# Designing a minibinder for an Enterobacter ead/Ea22-like protein

The target is an ead/Ea22-like family protein from Enterobacter, possibly a single domain of it. The site lies mainly on helices in its C-terminal half, with some adjoining loops.

Target sequence: MSNIDKRALREAAEKAITDDHTQDEWFHYLRLSTPGTVLALLDELEAKDKQIGDLKATAAHSNAGWKEAHEQEARAEAAEKRIAELQAPAPELKMAHLINKFYERYPLAEFKSDTERSAALGYFMAGAELQCFGEFINYAELMGDE

Starting binder, 85 residues with two helices: SEERLEELEEQLEDLKSRIRFLQHMIKMYRKAYLKAKKNGDSPFKIQMLAIMLISLIELRQEYREQYEETLEEYEEVLEEVEESN

The predicted pose of the binder on its target:
Amino acid sequence: MSNIDKRALREAAEKAITDDHTQDEWFHYLRLSTPGTVLALLDELEAKDKQIGDLKATAAHSNAGWKEAHEQEARAEAAEKRIAELQAPAPELKMAHLINKFYERYPLAEFKSDTERSAALGYFMAGAELQCFGEFINYAELMGDE
Amino acid sequence: SEERLEELEEQLEDLKSRIRFLQHMIKMYRKAYLKAKKNGDSPFKIQMLAIMLISLIELRQEYREQYEETLEEYEEVLEEVEESN
């Protein structure tokens, strides 16, 4: 059980450290600053340092797990991208820019549901696809070929 | 603040919505690309489908990175709110 009165110890030390302290002030400090008191303060500091270290380790572990999962998925998709690039070199196309602008203009909160926004974006993309390919992509036919 | 938590929750839901849509479109364009190659469609069509696929994959990665950053901020703000209560 700690019996350290940290306030009393601080006050005594502050008086005893001055150049003009009295002998009584010095002995009062010595009485309060026993080896047992010093050891108890050092133990308390060590315990707090351990608590800080444990909290840092927990945070690092949680972040590392999340980051590793995303990195693994990113590596797999980078391989897919490299394969596609080798088969069909990319001319300049701005579809990703158009989709990004759609999301900037139409945040999810403006729609009744995720499904409603996704449908609207589908129609938005259909116009760009027609301009790019000269025809619409038949998504229903592609789903049926599964 | 709790107001900031609400903003971040809305952003996380919006980003999840974007990622979900892009995953669907990547699947569709991958199928379209592979079917066009199998059928021997024009090189122009095959090339444009590959470009679309690559663009969608890159955009999805961008939103996943934003999701991760937003989630980190959400967790920090959540800890602050819990310490205040």
């Amino acid at each position: 059980m700690s019996n350290i009165d940290k306030r009393a110890l601080r006050e005594a030390a502050e008086k005893a450290i001055t150049d003009d302290h009295t002998q009584d002030e010095w002995f009062h400090y010595l009485r309060l600053s026993t080896p047992g008191t010093v050891l108890a303060l050092l133990d308390e500091l060590e315990a707090k340092d351990k608590q800080i270290g444990d909290l840092k380790a927990t945070a690092a572990h949680s972040n590392a797990g999340w980051k590793e999962a995303h990195e693994q998925e990113a590596r797999a998709e980078a391989a897919e991208k490299r394969i596609a690039e080798l088969q069909a070199p990319a001319p300049e196309l701005k579809m990703a820019h158009l989709i990004n602008k759609f999301y900037e203009r139409y945040p999810l909160a403006e729609f009744k549901s995720d499904t409603e926004r996704s449908a609207a974006l589908g129609y938005f993309m259909a116009g760009a696809e027609l301009q790019c390919f000269g025809e619409f992509i038949n998504y229903a036919e592609l789903m049926g070929d599964e | 603040s709790e107001e900031r938590l609400e903003e971040l929750e809305e952003q996380l839901e919006d980003l999840k919505s974007r990622i979900r849509f892009l995953q669907h479109m990547i699947k569709m364009y991958r199928k379209a690309y592979l079917k066009a190659k199998k059928n021997g469609d024009s090189p122009f069509k095959i090339q444009m489908l590959a470009i679309m696929l690559i663009s969608l994959i890159e955009l999805r990665q961008e939103y996943r990175e934003q999701y991760e950053e937003t989630l980190e901020e959400y967790e920090e703000v959540l800890e602050e709110v819990e310490e205040s209560n």

All structures and binding changes here are computed predictions, not laboratory observations. Each variant is built on and compared with the incumbent, the best design so far, and its substitutions carry forward only if it takes over that role.

## 1. I51Y+Y63L

What happens when the binder's second helix gains one tyrosine and loses another?

Result: The variant is predicted to bind far worse. Tyr51 keeps isoleucine's packing and adds a hydrogen bond to the backbone of target Leu93. Leu63, however, loses tyrosine's hydrogen bond to target Asn100 and its packing against Tyr103. Binder Asp14 also loses contacts with target Leu108 and Arg117.

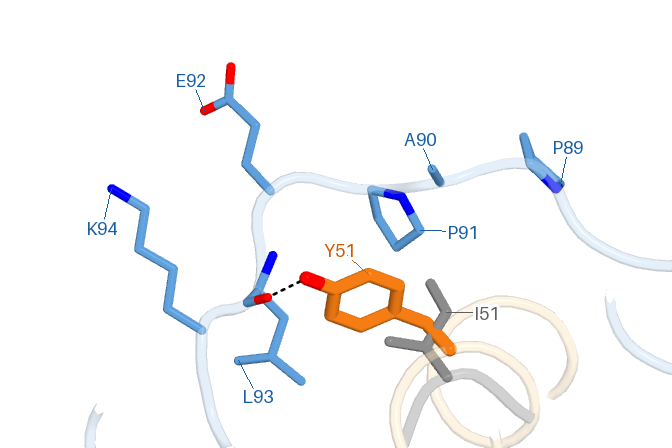
I51Y beside target Ala90, Pro91 and Leu93, with the old side chain gray, the new one orange and target residues blue. Only one of the repeated predictions is pictured each time, with dashes for its possible hydrogen bonds; the discussion ignores those that don't recur across predictions.

## 2. M52F+Y67R+E68I

How do these second-helix substitutions fare?

Result: They are predicted to be tolerated, leaving binding about unchanged. Phe52 preserves methionine's hydrophobic contacts with target Leu93, Met95 and Phe133 and also reaches Cys132. Binder positions 67 and 68 make no lasting contact before or after.

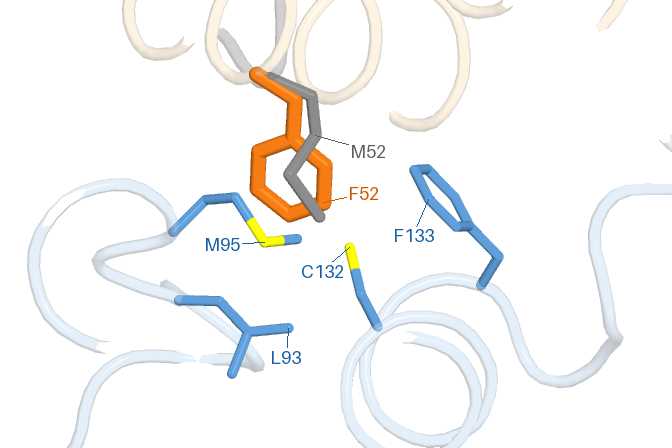
M52F with target Leu93, Met95, Cys132 and Phe133.

## 3. F21Q+P43S+L59V

What follows from these substitutions across both helices?

Result: The variant is predicted to bind better and becomes the incumbent. Binder Phe21 lay against target Ser118, Leu121 and Met125. In a shifted pose, Gln21 hydrogen-bonds to target Tyr103, Asp114 and Arg117, suggesting that an amide, both donor and acceptor, suits this polar patch. Val59 retains leucine's packing on target Ala96 and Ile99, while position 43 stays out of contact. No substitution can be credited alone.

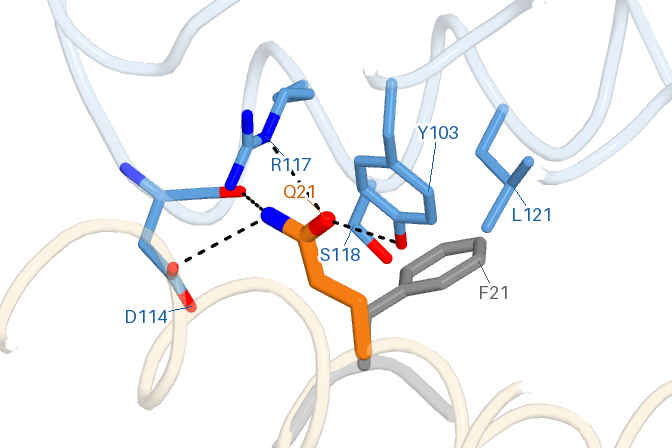
F21Q with target Tyr103, Asp114, Arg117, Ser118 and Leu121.

## 4. L53A+E62V

What is the effect of shortening these second-helix side chains?

Result: Predicted binding is essentially unchanged. Binder position 53 has no steady contact either way. The pose shifts and Val62 gives up glutamate's hydrogen bond to target Asn100, which therefore seems dispensable.

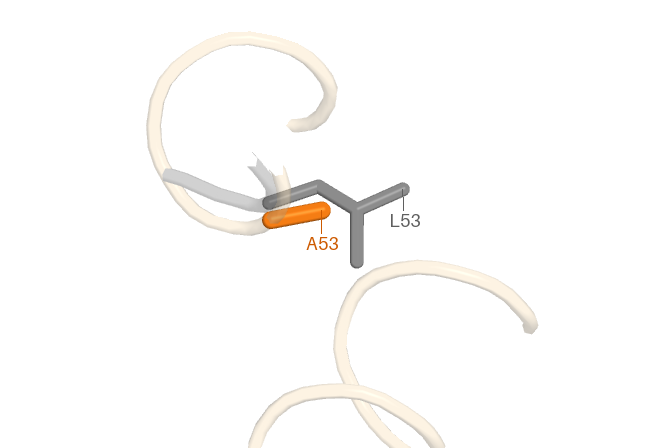
L53A, with no target residue near enough to draw.

## 5. Q21H+K37V

How does the first helix respond to histidine and valine?

Result: The pair is predicted to weaken binding. His21 keeps glutamine's hydrogen bonds to target Tyr103 and Asp114 but loses the one to Arg117, perhaps because a rigid ring adapts less readily. The pose moves, and binder Asp14 loses hydrogen bonds to target Leu108 and Arg117. Position 37 remains out of contact.

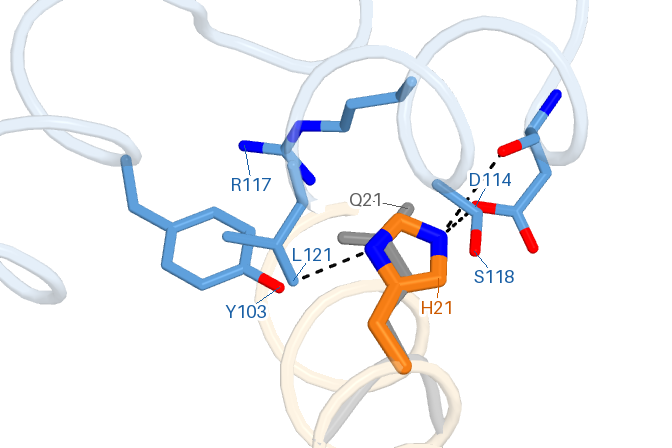
Q21H with target Tyr103, Asp114 and Arg117.

## 6. L22V+R60E

What does a smaller hydrophobic residue do alongside a charge reversal?

Result: This variant is a poorer predicted binder. Val22 rests on target Tyr103, as leucine did. Binder Arg60 only grazed target Glu80, whereas Glu60 sits near target Glu77. Repulsion may contribute, though the two substitutions are not separated.

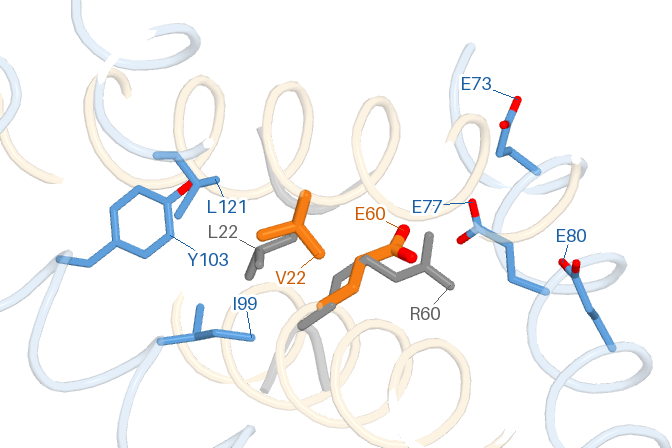
L22V+R60E with target Glu77, Glu80 and Tyr103.

## 7. D41S+I54E+S55A

What comes of changing the connecting loop and second helix together?

Result: The substitutions are predicted to be advantageous, giving a new incumbent. As the pose shifts, Ala55 keeps serine's packing on target Met95 and Ala96 and adds Glu92. A methyl group plausibly suits these nonpolar neighbors. Binder Ile54 merely brushed target Ala84, and Glu54 approaches the like-charged target Glu92, which does not explain the gain. Position 41 makes no steady contact.

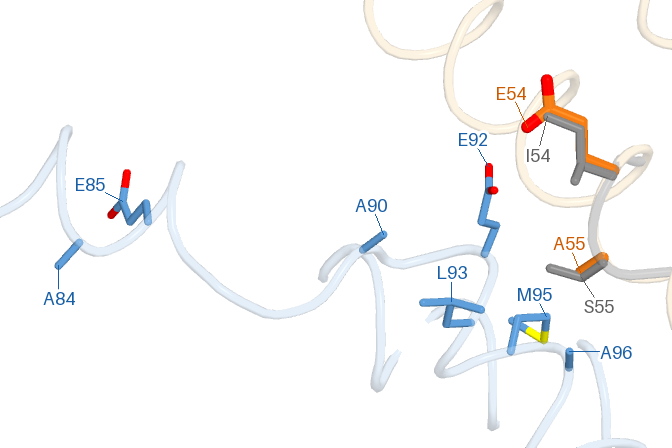
S55A and I54E with target Ala84, Glu92, Met95 and Ala96.

## 8. E13S+S17W

How does this first-helix pair affect the complex?

Result: It is predicted to destabilize the complex greatly. Binder Ser17 hydrogen-bonded to target Asp114 and Arg117; Trp17 only packs against Leu108 and Asp114. Binder Arg20 and Gln21 also lose polar contacts with target Asp114, suggesting that the bulky ring disturbs the surrounding network. Position 13 skims target Leu108 in both designs.

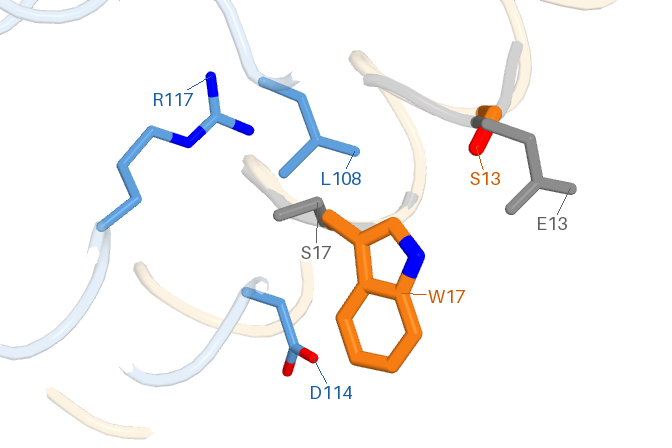
S17W and E13S with target Leu108, Asp114 and Arg117.

## 9. Y29H+I51N+M52R

What happens with more polar side chains at these positions?

Result: Binding is predicted to be far worse. His29 loses tyrosine's hydrogen bond to target Glu129 and its packing on Met125. Asn51 only grazes the target, where isoleucine packed on Pro91, Glu92 and Phe133. Arg52 forms a salt bridge with target Glu129 but abandons methionine's contacts with Met95 and Phe133. In the shifted pose, that bridge apparently cannot offset the losses.

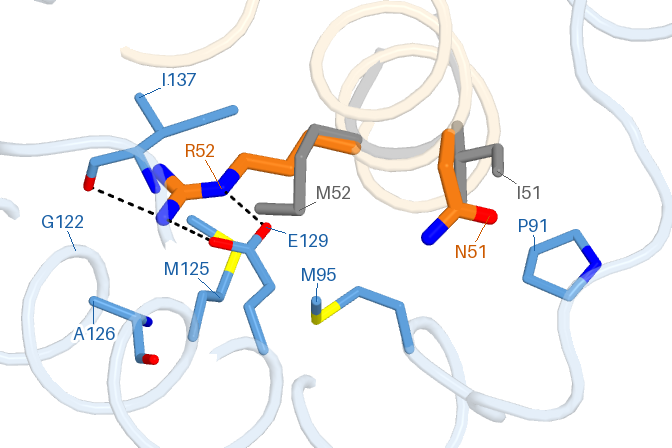
M52R and I51N with target Pro91, Met95, Met125 and Glu129.

## 10. S17L+E62L

What does leucine do in place of these polar residues?

Result: The variant is predicted to bind worse. Leu17 touches target Leu108 and Asp114 but cannot make serine's hydrogen bonds, and binder Asp14 loses contacts nearby. Leu62 drops the hydrogen bond to target Asn100. Since variant 4 tolerated that loss, position 17 is the likelier cause.

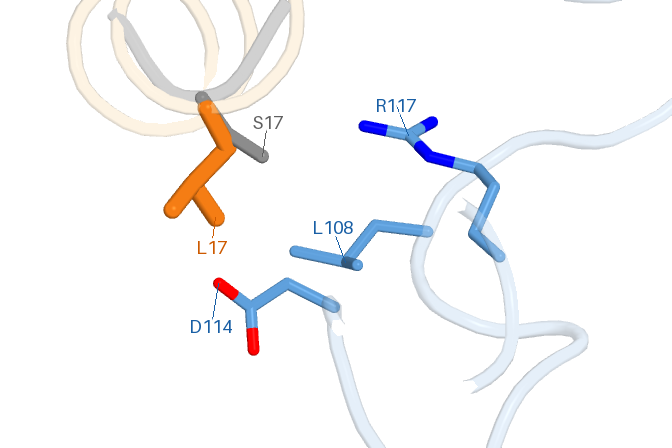
S17L with target Leu108, Asp114 and Arg117.

## 11. S17T+A55F

How does the binder fare when both small residues grow?

Result: The pair is predicted to be severely damaging. Thr17 keeps serine's hydrogen bond to target Arg117 but loses the one to Asp114, along with the packing on Leu108. Phe55 touches only target Met95, where alanine also met Glu92 and Ala96. Either position may be short of room.

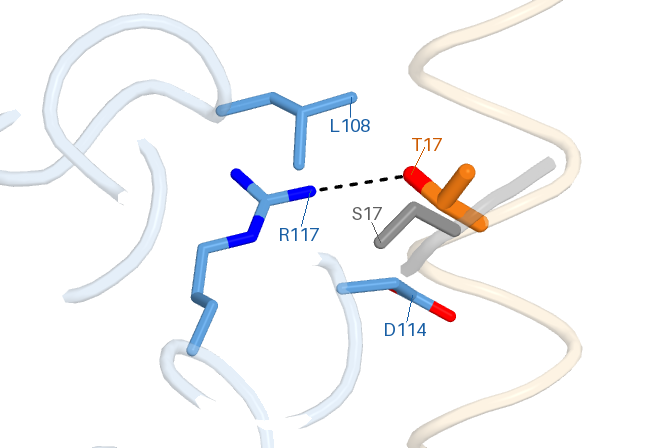
S17T with target Leu108, Asp114 and Arg117.

## 12. R18K+Y29F+K31G

What follows from two conservative substitutions and a glycine?

Result: This is a much poorer predicted binder. Lys18 still packs on target Tyr103 but lacks arginine's hydrogen bond to its backbone. Phe29 keeps contact with target Met125 and Leu142, yet has no hydroxyl for Glu129. Gly31 gives up lysine's contact with target Asp145 and may loosen the helix. Any of these could matter.

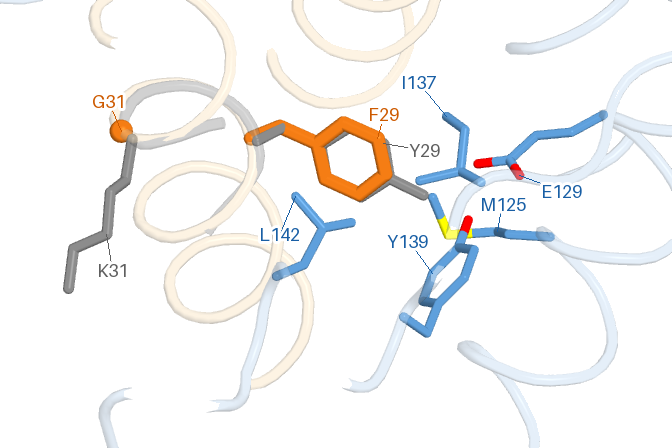
Y29F and K31G with target Met125, Glu129 and Leu142.

## 13. R18W+M52Y

What is the effect of an aromatic substitution in each helix?

Result: The variant is predicted to bind far worse. No reliable pose emerges, so new contacts cannot explain why. In the incumbent, Arg18 engages target Tyr103, and Met52 lies against target Met95, Glu129 and Phe133. Phenylalanine was tolerated at 52 in an earlier design, so a ring there is not necessarily the problem.

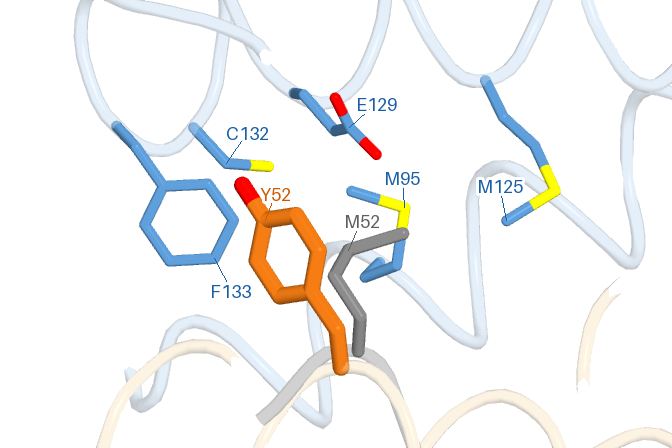
M52Y laid onto the earlier pose, with target Met95, Glu129 and Phe133.

## 14. L22Y+Y29N

What happens when the first helix gains tyrosine at 22 and loses it at 29?

Result: These substitutions are predicted to weaken binding greatly, and the binder's placement is too uncertain to read contacts. Leu22 had packed on target Tyr103. Asparagine is probably too short to match Tyr29's reach to target Met125, Glu129 and Leu142.

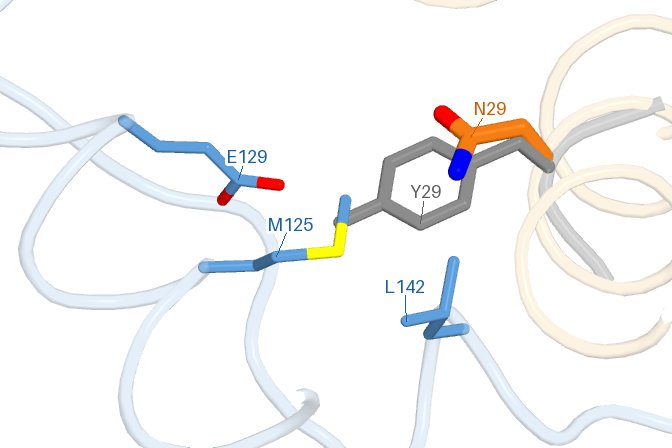
Y29N laid onto the earlier pose, with target Met125, Glu129 and Leu142.

## 15. I51T+E58I

How do these opposite changes in polarity play out?

Result: The variant is a better predicted binder and becomes the incumbent. Thr51, branched like isoleucine, preserves the packing on target Pro91, Glu92 and Phe133. Binder Glu58 hardly reached target Leu93 and Ala96, whereas Ile58 settles against Glu92 and Ala96. Added packing and less negative charge near target Glu92 may help, though neither substitution is tested alone.

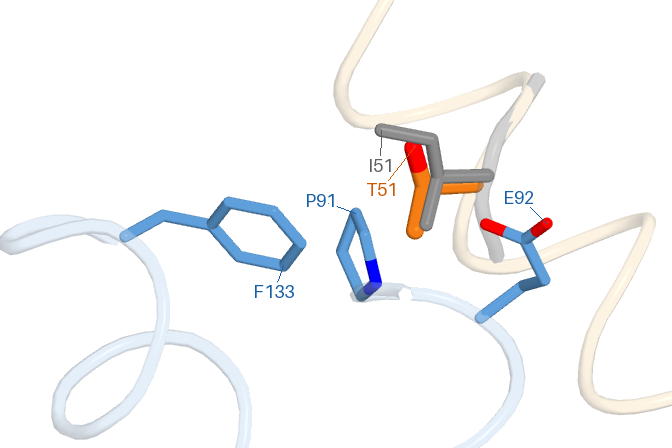
I51T with target Pro91, Glu92 and Phe133.

## 16. Q23E+V81I

What do these modest substitutions change?

Result: They are predicted to be neutral for binding. Neither binder position has a steady target contact before or after, and the incumbent stays.

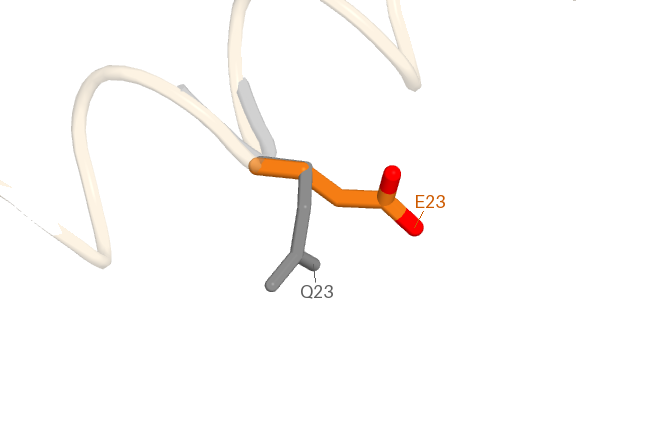
Q23E, with no target residue close enough to show.

## The final design and what the predictions favor

Variant 15 is the best overall, carrying F21Q+P43S+D41S+I51T+I54E+S55A+E58I+L59V. It is predicted to bind far better than the start, with a confidently modelled interface.

Final sequence: SEERLEELEEQLEDLKSRIRQLQHMIKMYRKAYLKAKKNGSSSFKIQMLATMLEALIIVRQEYREQYEETLEEYEEVLEEVEESN

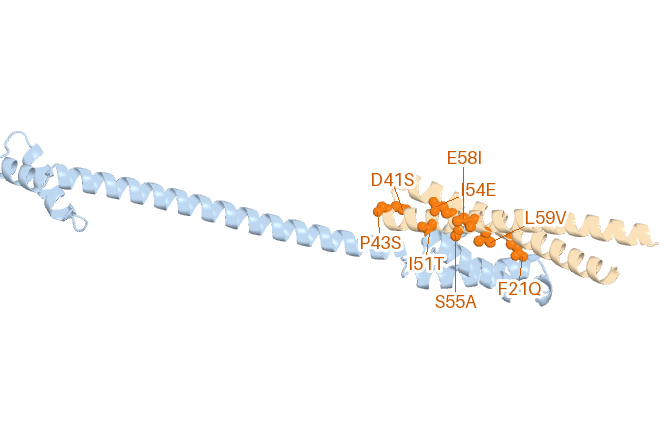
The final complex, with the target pale blue, the binder pale orange and side chains that differ from the start as orange spheres.

On the binder's first helix, the predictions favor a polar network against target Tyr103, Leu108, Asp114 and Arg117: aspartate at 14, a small serine at 17, arginines at 18 and 20, and glutamine at 21. Asp14 loses contacts in many poorer variants, even when the substitutions are distant. Leucine suits 22, and tyrosine at 29 combines packing on target Met125 and Leu142 with a hydrogen bond to Glu129.

On the second helix, they favor compact side chains facing the target from Pro91 to Ile99: threonine at 51, alanine at 55, isoleucine at 58 and valine at 59. Binder Met48 and Met52 supply hydrophobic packing around target Phe133 and Met95, while Tyr63 engages target Asn100 and Tyr103.

The predictions argue against enlarging binder residue 17 or 55, replacing Tyr29 or Tyr63, placing arginine at 52, or putting an acid at 60 near target Glu77. Because every variant combines substitutions, these single-position preferences remain inferences.